The target is a CSD domain-containing protein from Nitrobacteraceae.

Target sequence: MYTGTLVKYLDKRGFGFIAIGAGTDDDRAFFVHISELQKAGVDIPRVGEEFLFDVAEREDGKTRAINLRAL

Starting antibody Fv (H: marks heavy-chain and L: light-chain residues, target residues have no prefix, and each chain is numbered sequentially): VH: QVQLQQSGAEVKKPGESLKISCKGSGYSFTYSSIGWVRQMPGKGLEWMGIIYIGKSNTRYSPSFQGQVTISADKSISTAYMQWSSLKASDTAMYYCARQDFVIDEEEESATLLKGFIWGQGTMVTVSS VL: DIQMTQSPSTLSASVGDRVTITCRASQSISNYLAWYQQKPGKAPKLLIYQASKLLSGVPSRFSGSESGTEFTLTISSLQPDDFATYYCQQTNKLPYTFGQGTKLEIK

Backbone model:
């Protein structure tokens, strides 16, 4: 369970990145698909929005944010 | 368009107070950091400190600890540097600078730039 | 604090020359080194981040490399616009210290 901030969102591609250390020196950021944002009630993603979330491994072994809850 | 706009040049006398500003626009100021750098006339660059805006967490270089105050007002996307009592040796150019995340769309990854994008600078002149 | 030792302090060169500027860190900084160009009266401009990655819009004649704690900025064919002062900065551990700078002058 992590808390993080949406720091980038690519409208054309339908994904973005949630950073757990936004405003700190922690540089970890996690891919998040628009569908996860929509499940959390966010139809129009905005940089700066905060979420609770889990990290899951994708089929290719890469990680992503899931189970988002808007804060 | 992302910009850091710093306040105008200052001419002050020793003992006076001063607060200079750095306003961010075109990005999420609140979830970023602002570093401050001094450049004395004809000299190199000196890291002064950084504020992590979201937590209002400030880190100073040891040589600047207690010499200046770094702060921010997130409601107006502005960071500040303050002196309570200026000295002639404070005469310098002062820059604010920010970091950003860099996206690799093909790899669907993001990394922190680990480099800084600078404001235009504020010249502070302190003389009798 | 991590010390950054930059050399040379001044470099005289002609248009078309290949020039090399070196920074050495007093301890490991991973690849967290940035290179900046500064012209008189202007703010520093980021050229290279993470030792070797070129910022978008920076000419490809600029490149960066690393070997252990030694970092190098190379300009492959010097242009008139390149005469400036160059700084390295480590961005691994606070305080994010700078090298003392290299003034690149026309010969």
């Amino acid at each position: 369970m992590y808390t993080g901030t949406l720091v980038k969102y690519l409208d054309k591609r339908g994904f973005g990145f949630i950073a757990i250390g936004a405003g700190t020196d922690d540089d970890r950021a996690f891919f998040v698909h628009i569908s996860e944002l929509q499940k959390a009630g966010v139809d129009i993603p905005r940089v700066g929005e905060e979420f609770l979330f889990d990290v899951a491994e994708r089929e290719d072994g890469k990680t992503r944010a899931i189970n988002l809850r808007a804060l | 368009q992302v910009q850091l706009q710093q306040s105008g040049a200052e001419v002050k006398k020793p003992g006076e107070s001063l607060k200079i500003s750095c306003k961010g626009s075109g990005y999420s100021f609140t979830y970023s950091s602002i570093g401050w750098v001094r450049q004395m006339p004809g000299k190199g660059l000196e890291w002064m400190g950084i504020i992590y805006i979201g937590k209002s967490n400030t880190r100073y270089s040891p040589s600047f600890q207690g010499q200046v105050t770094i702060s921010a007002d997130k409601s107006i996307s502005t960071a500040y540097m303050q002196w309570s009592s200026l000295k002639a040796s404070d005469t310098a150019m002062y820059y604010c600078a920010r970091q950003d995340f860099v996206i690799d769309e093909e790899e669907e990854s993001a990394t922190l730039l680990k480099g800084f994008i600078w404001g235009q600078g504020t010249m502070v002149t302190v003389s009798s | 604090d991590i010390q950054m030792t930059q050399s040379p302090s001044t470099l005289s060169a002609s248009v078309g020359d290949r020039v090399t500027i070196t920074c050495r860190a007093s301890q490991s900084i991973s690849n967290y080194l940035a290179w900046y160009q500064q012209k008189p009266g202007k703010a520093p401009k980021l050229l290279i981040y993470q030792a070797s990655k070129l910022l978008s819009g920076v000419p490809s004649r600029f490149s960066g490399s690393e070997s252990g704690t030694e970092f190098t900025l190379t300009i492959s064919s010097l242009q008139p616009d390149d005469f400036a002062t160059y700084y390295c900065q480590q961005t691994n551990k606070l305080p994010y210290t700078f090298g003392q700078g290299t003034k690149l002058e026309i010969k």

Every structure and binding outcome described here is a computational prediction, not a measurement.

## Mutant 1

With H:Y31->T, H:Y52->R, H:E108->D and H:S109->N, the predicted association with the target deteriorates. In CDR-H1, threonine keeps the tyrosine's contact with T5 but loses its hydrogen bond to the G48 backbone, while CDR-H2 position 52 trades G23 for T24. In CDR-H3, the shorter H:D108 gives up F31 and a salt bridge with R58, and pairs with K62 in place of H:E107. These losses may add up.

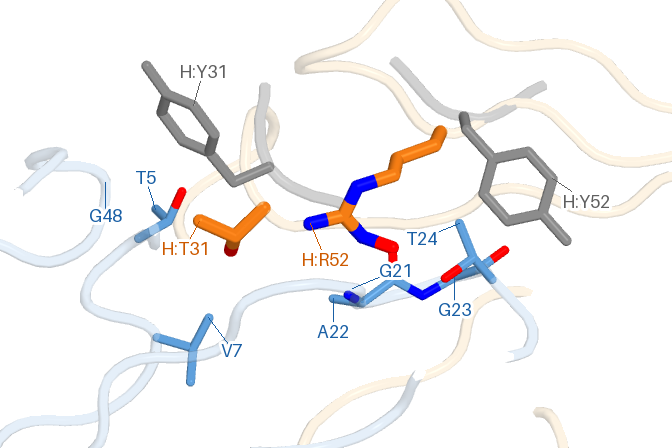
H:Y31->T and H:Y52->R near T5, G23, T24 and G48, with old side chains gray, new ones orange and target residues blue. Only one of the repeated predictions is pictured each time, with dashes for its possible hydrogen bonds; the text follows the consensus of the predictions, so the two can differ.

## Mutant 2

The H:I103->R, H:E108->D, H:S109->E variant's modelled grip is far looser than before. No reliable pose emerges, so the new contacts are unknown. H:I103 lies against K8 and F17, where an arginine might bring like charges together and spoil nonpolar packing.

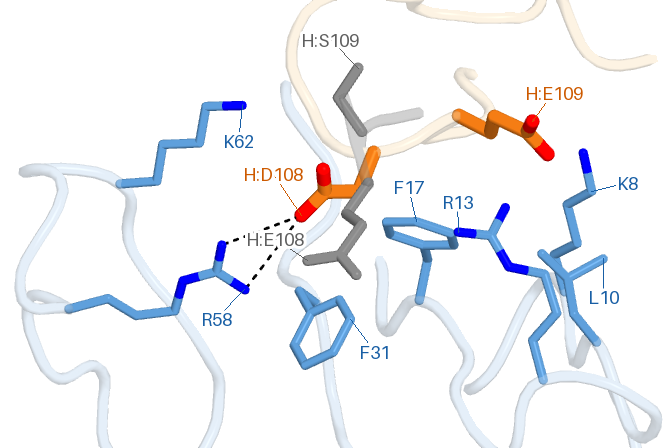
H:S109->E and H:E108->D with F17, F31, R58 and K62.

## Mutant 3

The H:E108->L, H:S109->T variant is predicted to bind better. Leucine gives up the R58 salt bridge but covers F15 as well as F31, and its backbone hydrogen-bonds to R58, as does that of H:E107. Position 109 goes from grazing F17 to resting against K62. The aromatic patch plausibly prefers a hydrophobic partner to an acid. Both substitutions enter the running best.

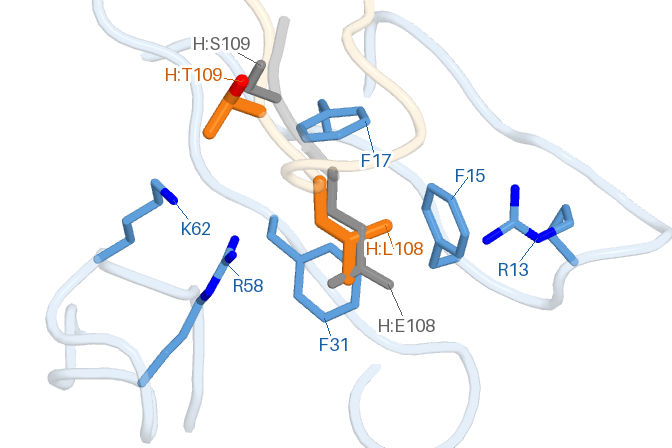
H:E108->L and H:S109->T with F15, F31, R58 and K62.

## Mutant 4

Once H:Y31->H and H:E105->R are made, the computed interaction is about the same as in the running best. Histidine keeps T5 and A22, reaches G48 and forms a main-chain hydrogen bond with G23. H:R105 still touches L10, but puts a like charge beside R13 where there was a salt bridge. Either the effects cancel or neither matters much, and the running best stays.

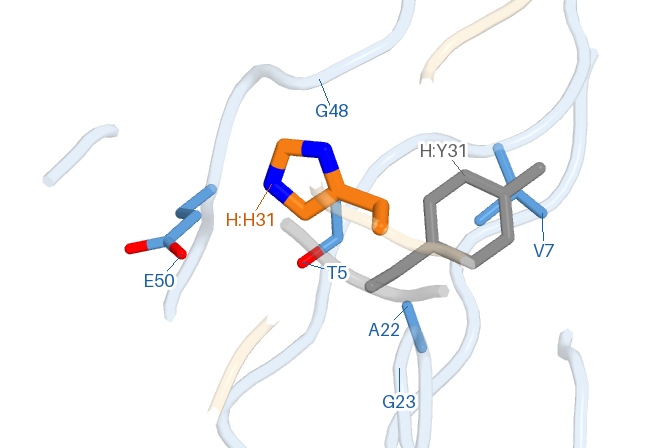
H:Y31->H with T5, A22, G23 and G48.

## Mutant 5

The H:Y31->F, H:E105->S form is expected to grip the target about as tightly as the running best. Phenylalanine leaves A22 and spreads over T5, V7, V47 and G48. Serine loses L10 and only brushes R13, again suggesting that the R13 salt bridge is dispensable. Neither substitution is kept.

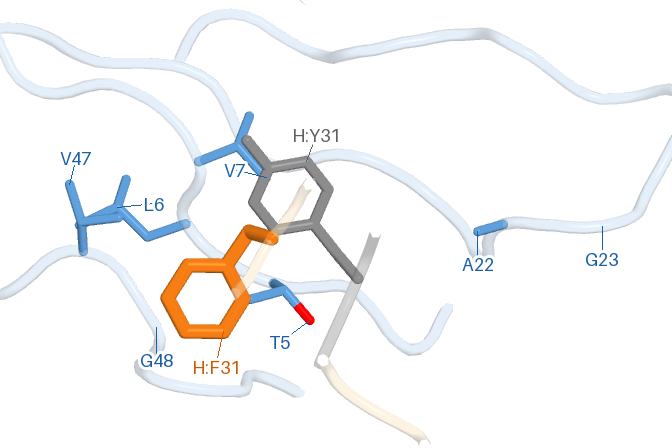
H:Y31->F with T5, V7, V47 and G48.

## Mutant 6

In terms of predicted binding, H:Y31->V with H:I103->W is a step backward from the running best. Valine trades T5 and A22 for V7 and V47. Tryptophan meets the same K8 and F17 as isoleucine, while neighboring H:D100 loses its salt bridge with K8. The larger ring may fit poorly, and a new bridge from H:K55 to E50 does not make up the difference.

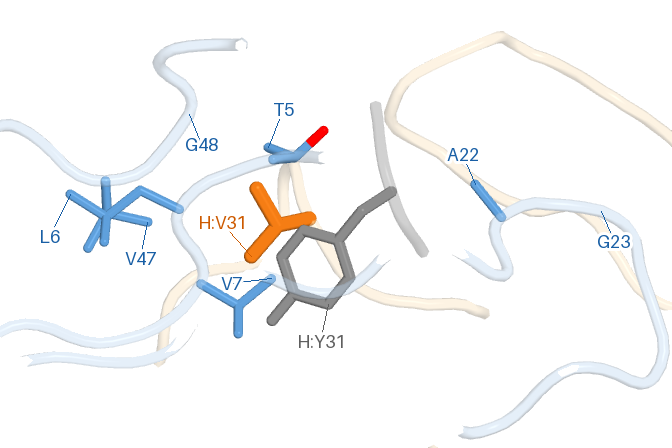
H:Y31->V with T5, V7, A22 and V47.

## Mutant 7

With H:Y52->E and H:A110->F, the modelled association deteriorates sharply. Glutamate hydrogen-bonds to T24 but leaves G23. Alanine 110 of the heavy chain sits against F17, and its replacement extends to V7 and A29, both partners of H:F101. The pose shifts, H:F101 loses V7 and A19, and the H:D100 bridge to K8 breaks. The two rings probably compete for space.

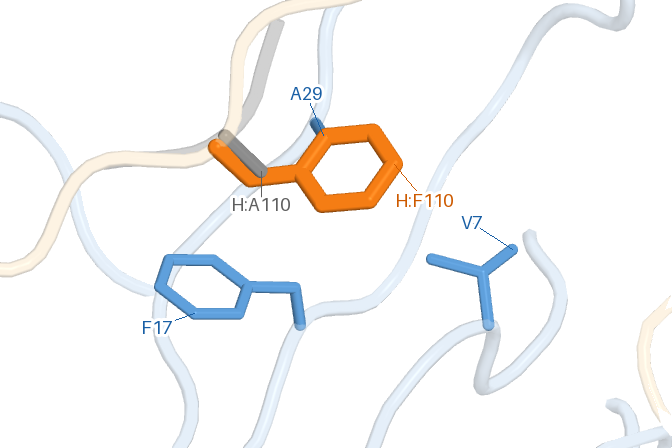
H:A110->F with V7, F17 and A29.

## Mutant 8

The H:G54->E, H:F101->W, H:E105->K, H:A110->N variant's predicted grip is much looser than before. The binder cannot be placed with confidence. Asparagine would put a polar group against F17, and glutamate adds bulk and charge near G23, but no single substitution can be blamed.

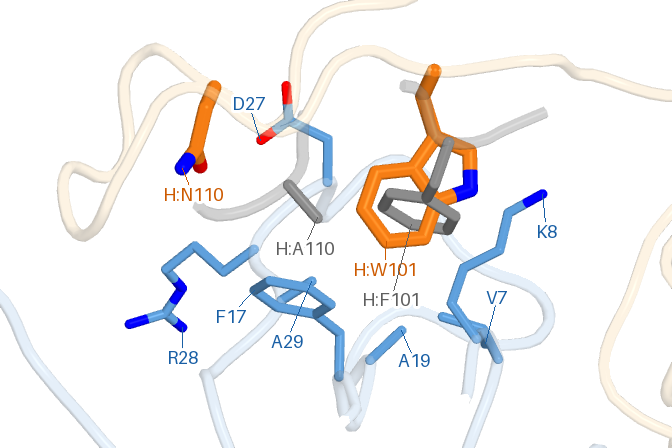
H:F101->W and H:A110->N, overlaid on the earlier design's pose, with V7, K8, F17 and A29.

## Mutant 9

The H:S32->R, H:I103->V, L:Y32->R, L:N92->Y variant binds better, by prediction. In CDR-L1, where tyrosine had no lasting contact, L:R32 forms a salt bridge with D27. Valine keeps K8 and F17 and adds L10, while H:F101 gains a backbone hydrogen bond to K8. H:R32 and L:Y92 make no persistent contact, so the new charge pair and a snugger CDR-H3 are the likelier causes. All four are carried forward.

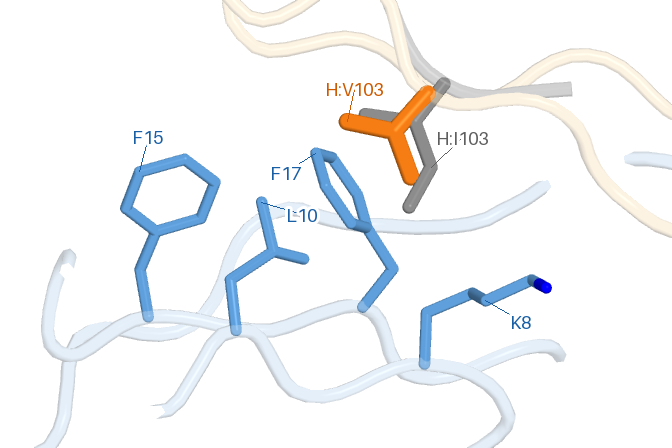
H:I103->V with K8, L10 and F17.

## Mutant 10

Once H:Y31->S, H:I34->V and L:L94->Y are made, the computed interaction is strengthened. In CDR-L3, tyrosine keeps the leucine's contact with D25, adds T24 and hydrogen-bonds to D25 through its backbone. Serine only skims the surface around T5 and V7, but H:R32 now hydrogen-bonds to the V7 backbone, perhaps given room by its smaller neighbor. H:V34 has no stable target contact. The gain comes despite H:R32 nearing the like-charged K8 and H:D100 losing its bridge there. This becomes the running best.

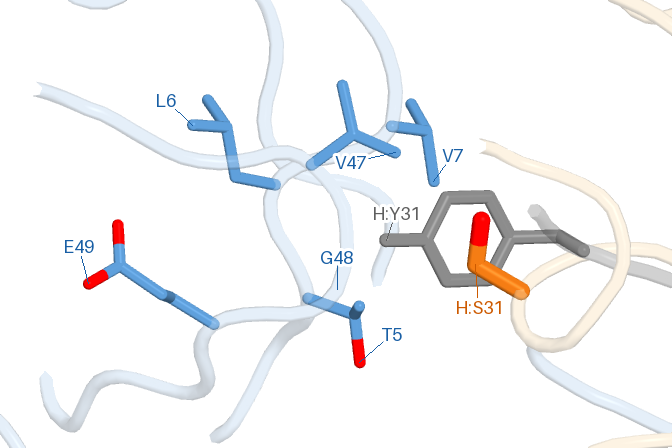
H:Y31->S with T5, V7, V47 and G48.

## Mutant 11

The H:S33->G, H:L112->Y, L:K93->R, L:Y94->I form is expected to grip the target far less tightly. Its placement is too uncertain to read contacts from. All four positions face the loop from G23 to D27, so replacing L:Y94 at T24 and D25 while enlarging H:L112 against D27 may upset the fit there.

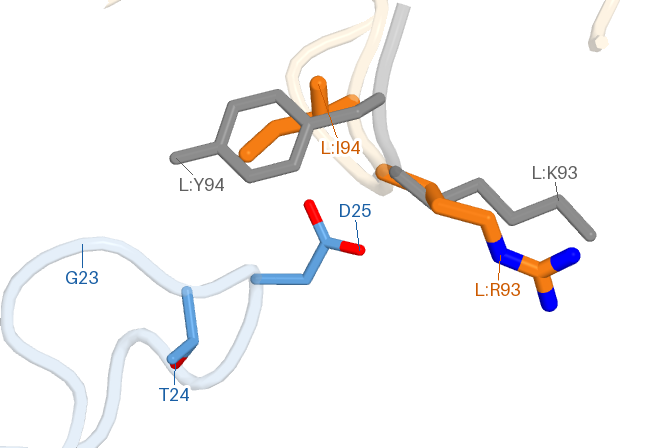
L:Y94->I and L:K93->R, overlaid on the earlier design's pose, with G23, T24 and D25.

## Mutant 12

In terms of modelled binding, H:E107->Y with L:R32->Y is a large step backward from the running best. H:Y107 keeps the backbone hydrogen bond to R58 but cannot form the salt bridge with K62, and L:Y32 forfeits the one with D27. H:D100 pairs with K8 again, to little avail. At least one of the lost charge pairs probably matters a good deal.

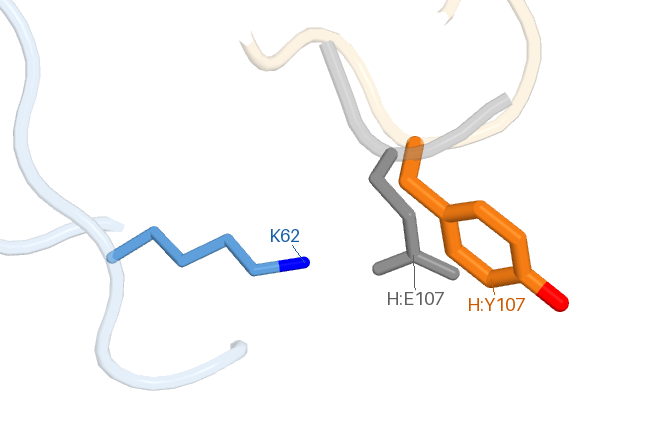
H:E107->Y beside K62.

## Mutant 13

With H:F101->W and H:K114->R, the predicted association improves. Tryptophan keeps V7, K8, A19 and A29, and its larger ring also reaches D27. Where lysine only grazed D27, arginine hydrogen-bonds to the backbone of T24 and D25, a job suited to its broad guanidinium group. Both are carried forward. H:W101 was also in mutant 8, whose loss therefore probably came from the other substitutions or their combination.

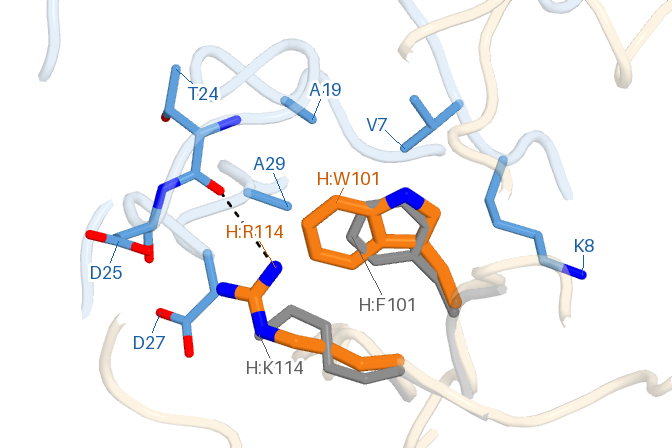
H:F101->W and H:K114->R with V7, K8, T24, D25 and D27.

## Mutant 14

The H:R114->H, L:K93->S, L:Y94->H variant's computed grip is far looser than before. H:H114 bonds to D27 instead of the T24 and D25 backbone, and both new light-chain residues all but let go of D25. The salt bridge from H:R59 to D25 also disappears, as does the hold of H:R32 on V7. Shorter, less basic side chains seem a poor match for this acidic loop.

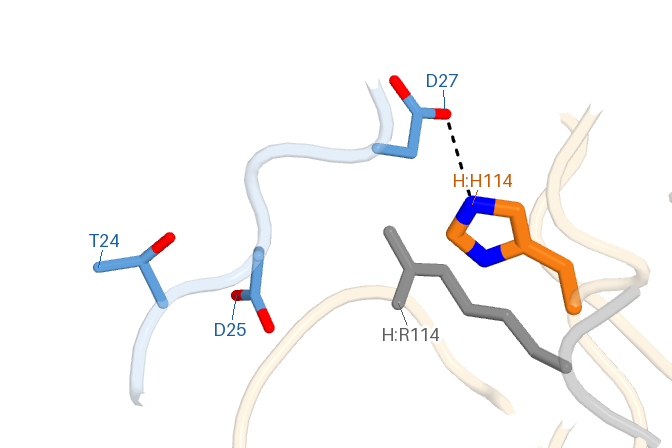
H:R114->H with T24, D25 and D27.

## Mutant 15

The H:R59->S, L:K93->Y variant is predicted to bind much worse. CDR-H2 loses its salt bridge with D25, tyrosine fails to take over the lysine's contact there, and L:Y94 loses its backbone hydrogen bond. H:R114 now pairs with D25, but apparently cannot make up for the positive charges removed.

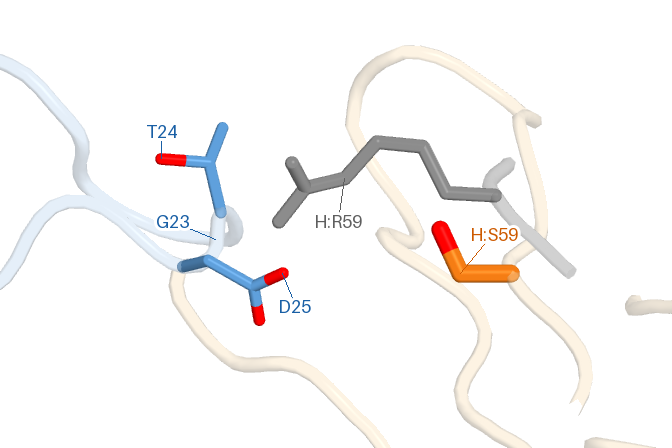
H:R59->S with G23, T24 and D25.

## Mutant 16

Once H:E105->R, H:L108->K, H:L112->K and L:R32->I are made, the modelled interaction is severely undermined. No dependable pose is found. H:R105 was tolerated in mutant 4, which points toward the others: H:K108 would bring charge to F15 and F31, near the basic R58, and L:I32 cannot pair with D27.

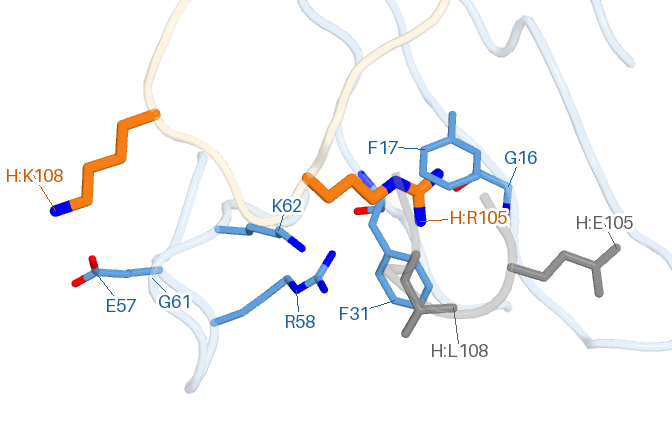
H:L108->K and H:E105->R, overlaid on the earlier design's pose, with F17, F31, R58 and K62.

## Mutant 17

The H:S31->H, L:R32->Q, L:Y94->W form is expected to grip the target less tightly. Histidine settles against G48, and tryptophan preserves the backbone hydrogen bond to D25, though L:K93 slips off that residue. Neutral glutamine hardly reaches D27, making the lost salt bridge a likely cause, as in mutant 12.

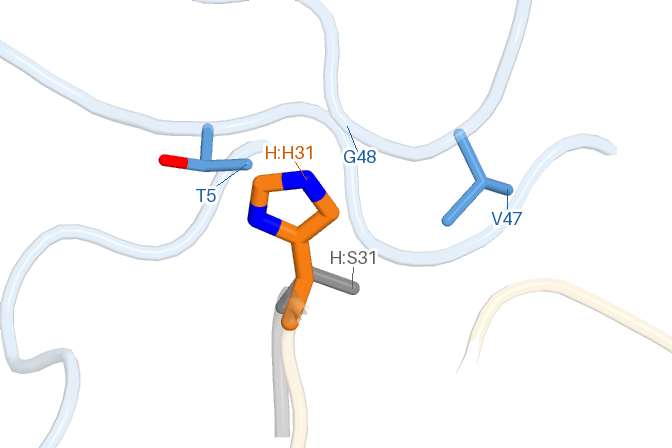
H:S31->H with T5, V47 and G48.

## Mutant 18

In terms of predicted binding, H:Y52->F, H:L108->Y and H:R114->S together fall far behind the running best. Phenylalanine slides from A22 toward T24 and D25. H:Y108 keeps the leucine's contacts and adds a hydrogen bond to R13. Serine, however, loses the bonds to the T24 and D25 backbone, and L:K93 and L:Y94 lose their hold on D25. The weakened attachment to that loop probably dominates.

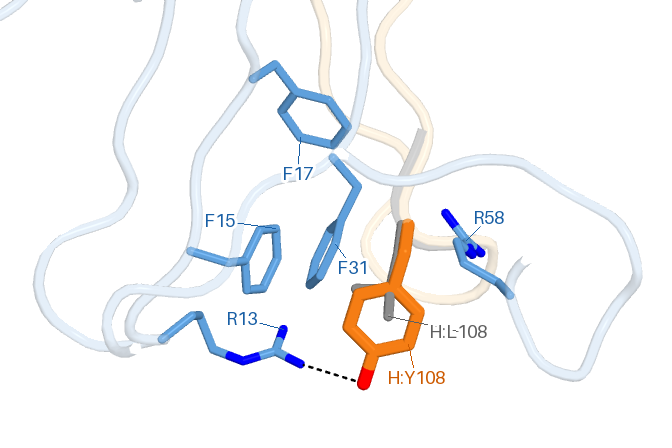
H:L108->Y with R13, F15, F31 and R58.

## What the target wants

The best design overall is mutant 13, which also carries the substitutions of mutants 3, 9 and 10. It is predicted to bind far better than the starting Fv.

Final sequence: VH: QVQLQQSGAEVKKPGESLKISCKGSGYSFTSRSVGWVRQMPGKGLEWMGIIYIGKSNTRYSPSFQGQVTISADKSISTAYMQWSSLKASDTAMYYCARQDWVVDEEELTATLLRGFIWGQGTMVTVSS VL: DIQMTQSPSTLSASVGDRVTITCRASQSISNRLAWYQQKPGKAPKLLIYQASKLLSGVPSRFSGSESGTEFTLTISSLQPDDFATYYCQQTYKYPYTFGQGTKLEIK

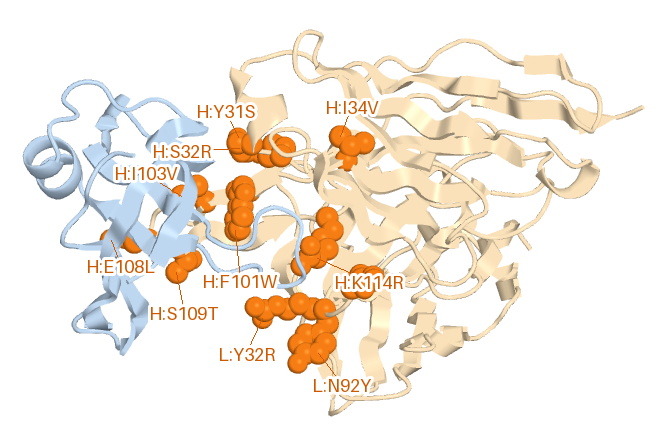
The final complex, with the target pale blue, the binder pale orange and side chains that differ from the start as orange spheres.

The predictions favor basic side chains around the target's acidic loop: H:R59 and L:K93 at D25, L:R32 at D27, and H:R114 at the backbone of T24 and D25, with L:Y94 alongside. Every mutant that removes one of these basic residues fares worse, although always with other substitutions present.

On the target's strands, they favor hydrophobic CDR-H3 residues of matched size: a large aromatic at H:101 over V7, K8, A19 and A29, a compact valine at H:103, a small alanine at H:110 against F17, and leucine at H:108 over F15 and F31. An acid at H:107, paired with K62, looks worth keeping, whereas H:31 and H:105 accept varied side chains.

The changes to avoid, as far as these combined substitutions show, are bulk at H:103 or H:110, charge against the exposed phenylalanines, and any thinning of the positive charge around D25 and D27.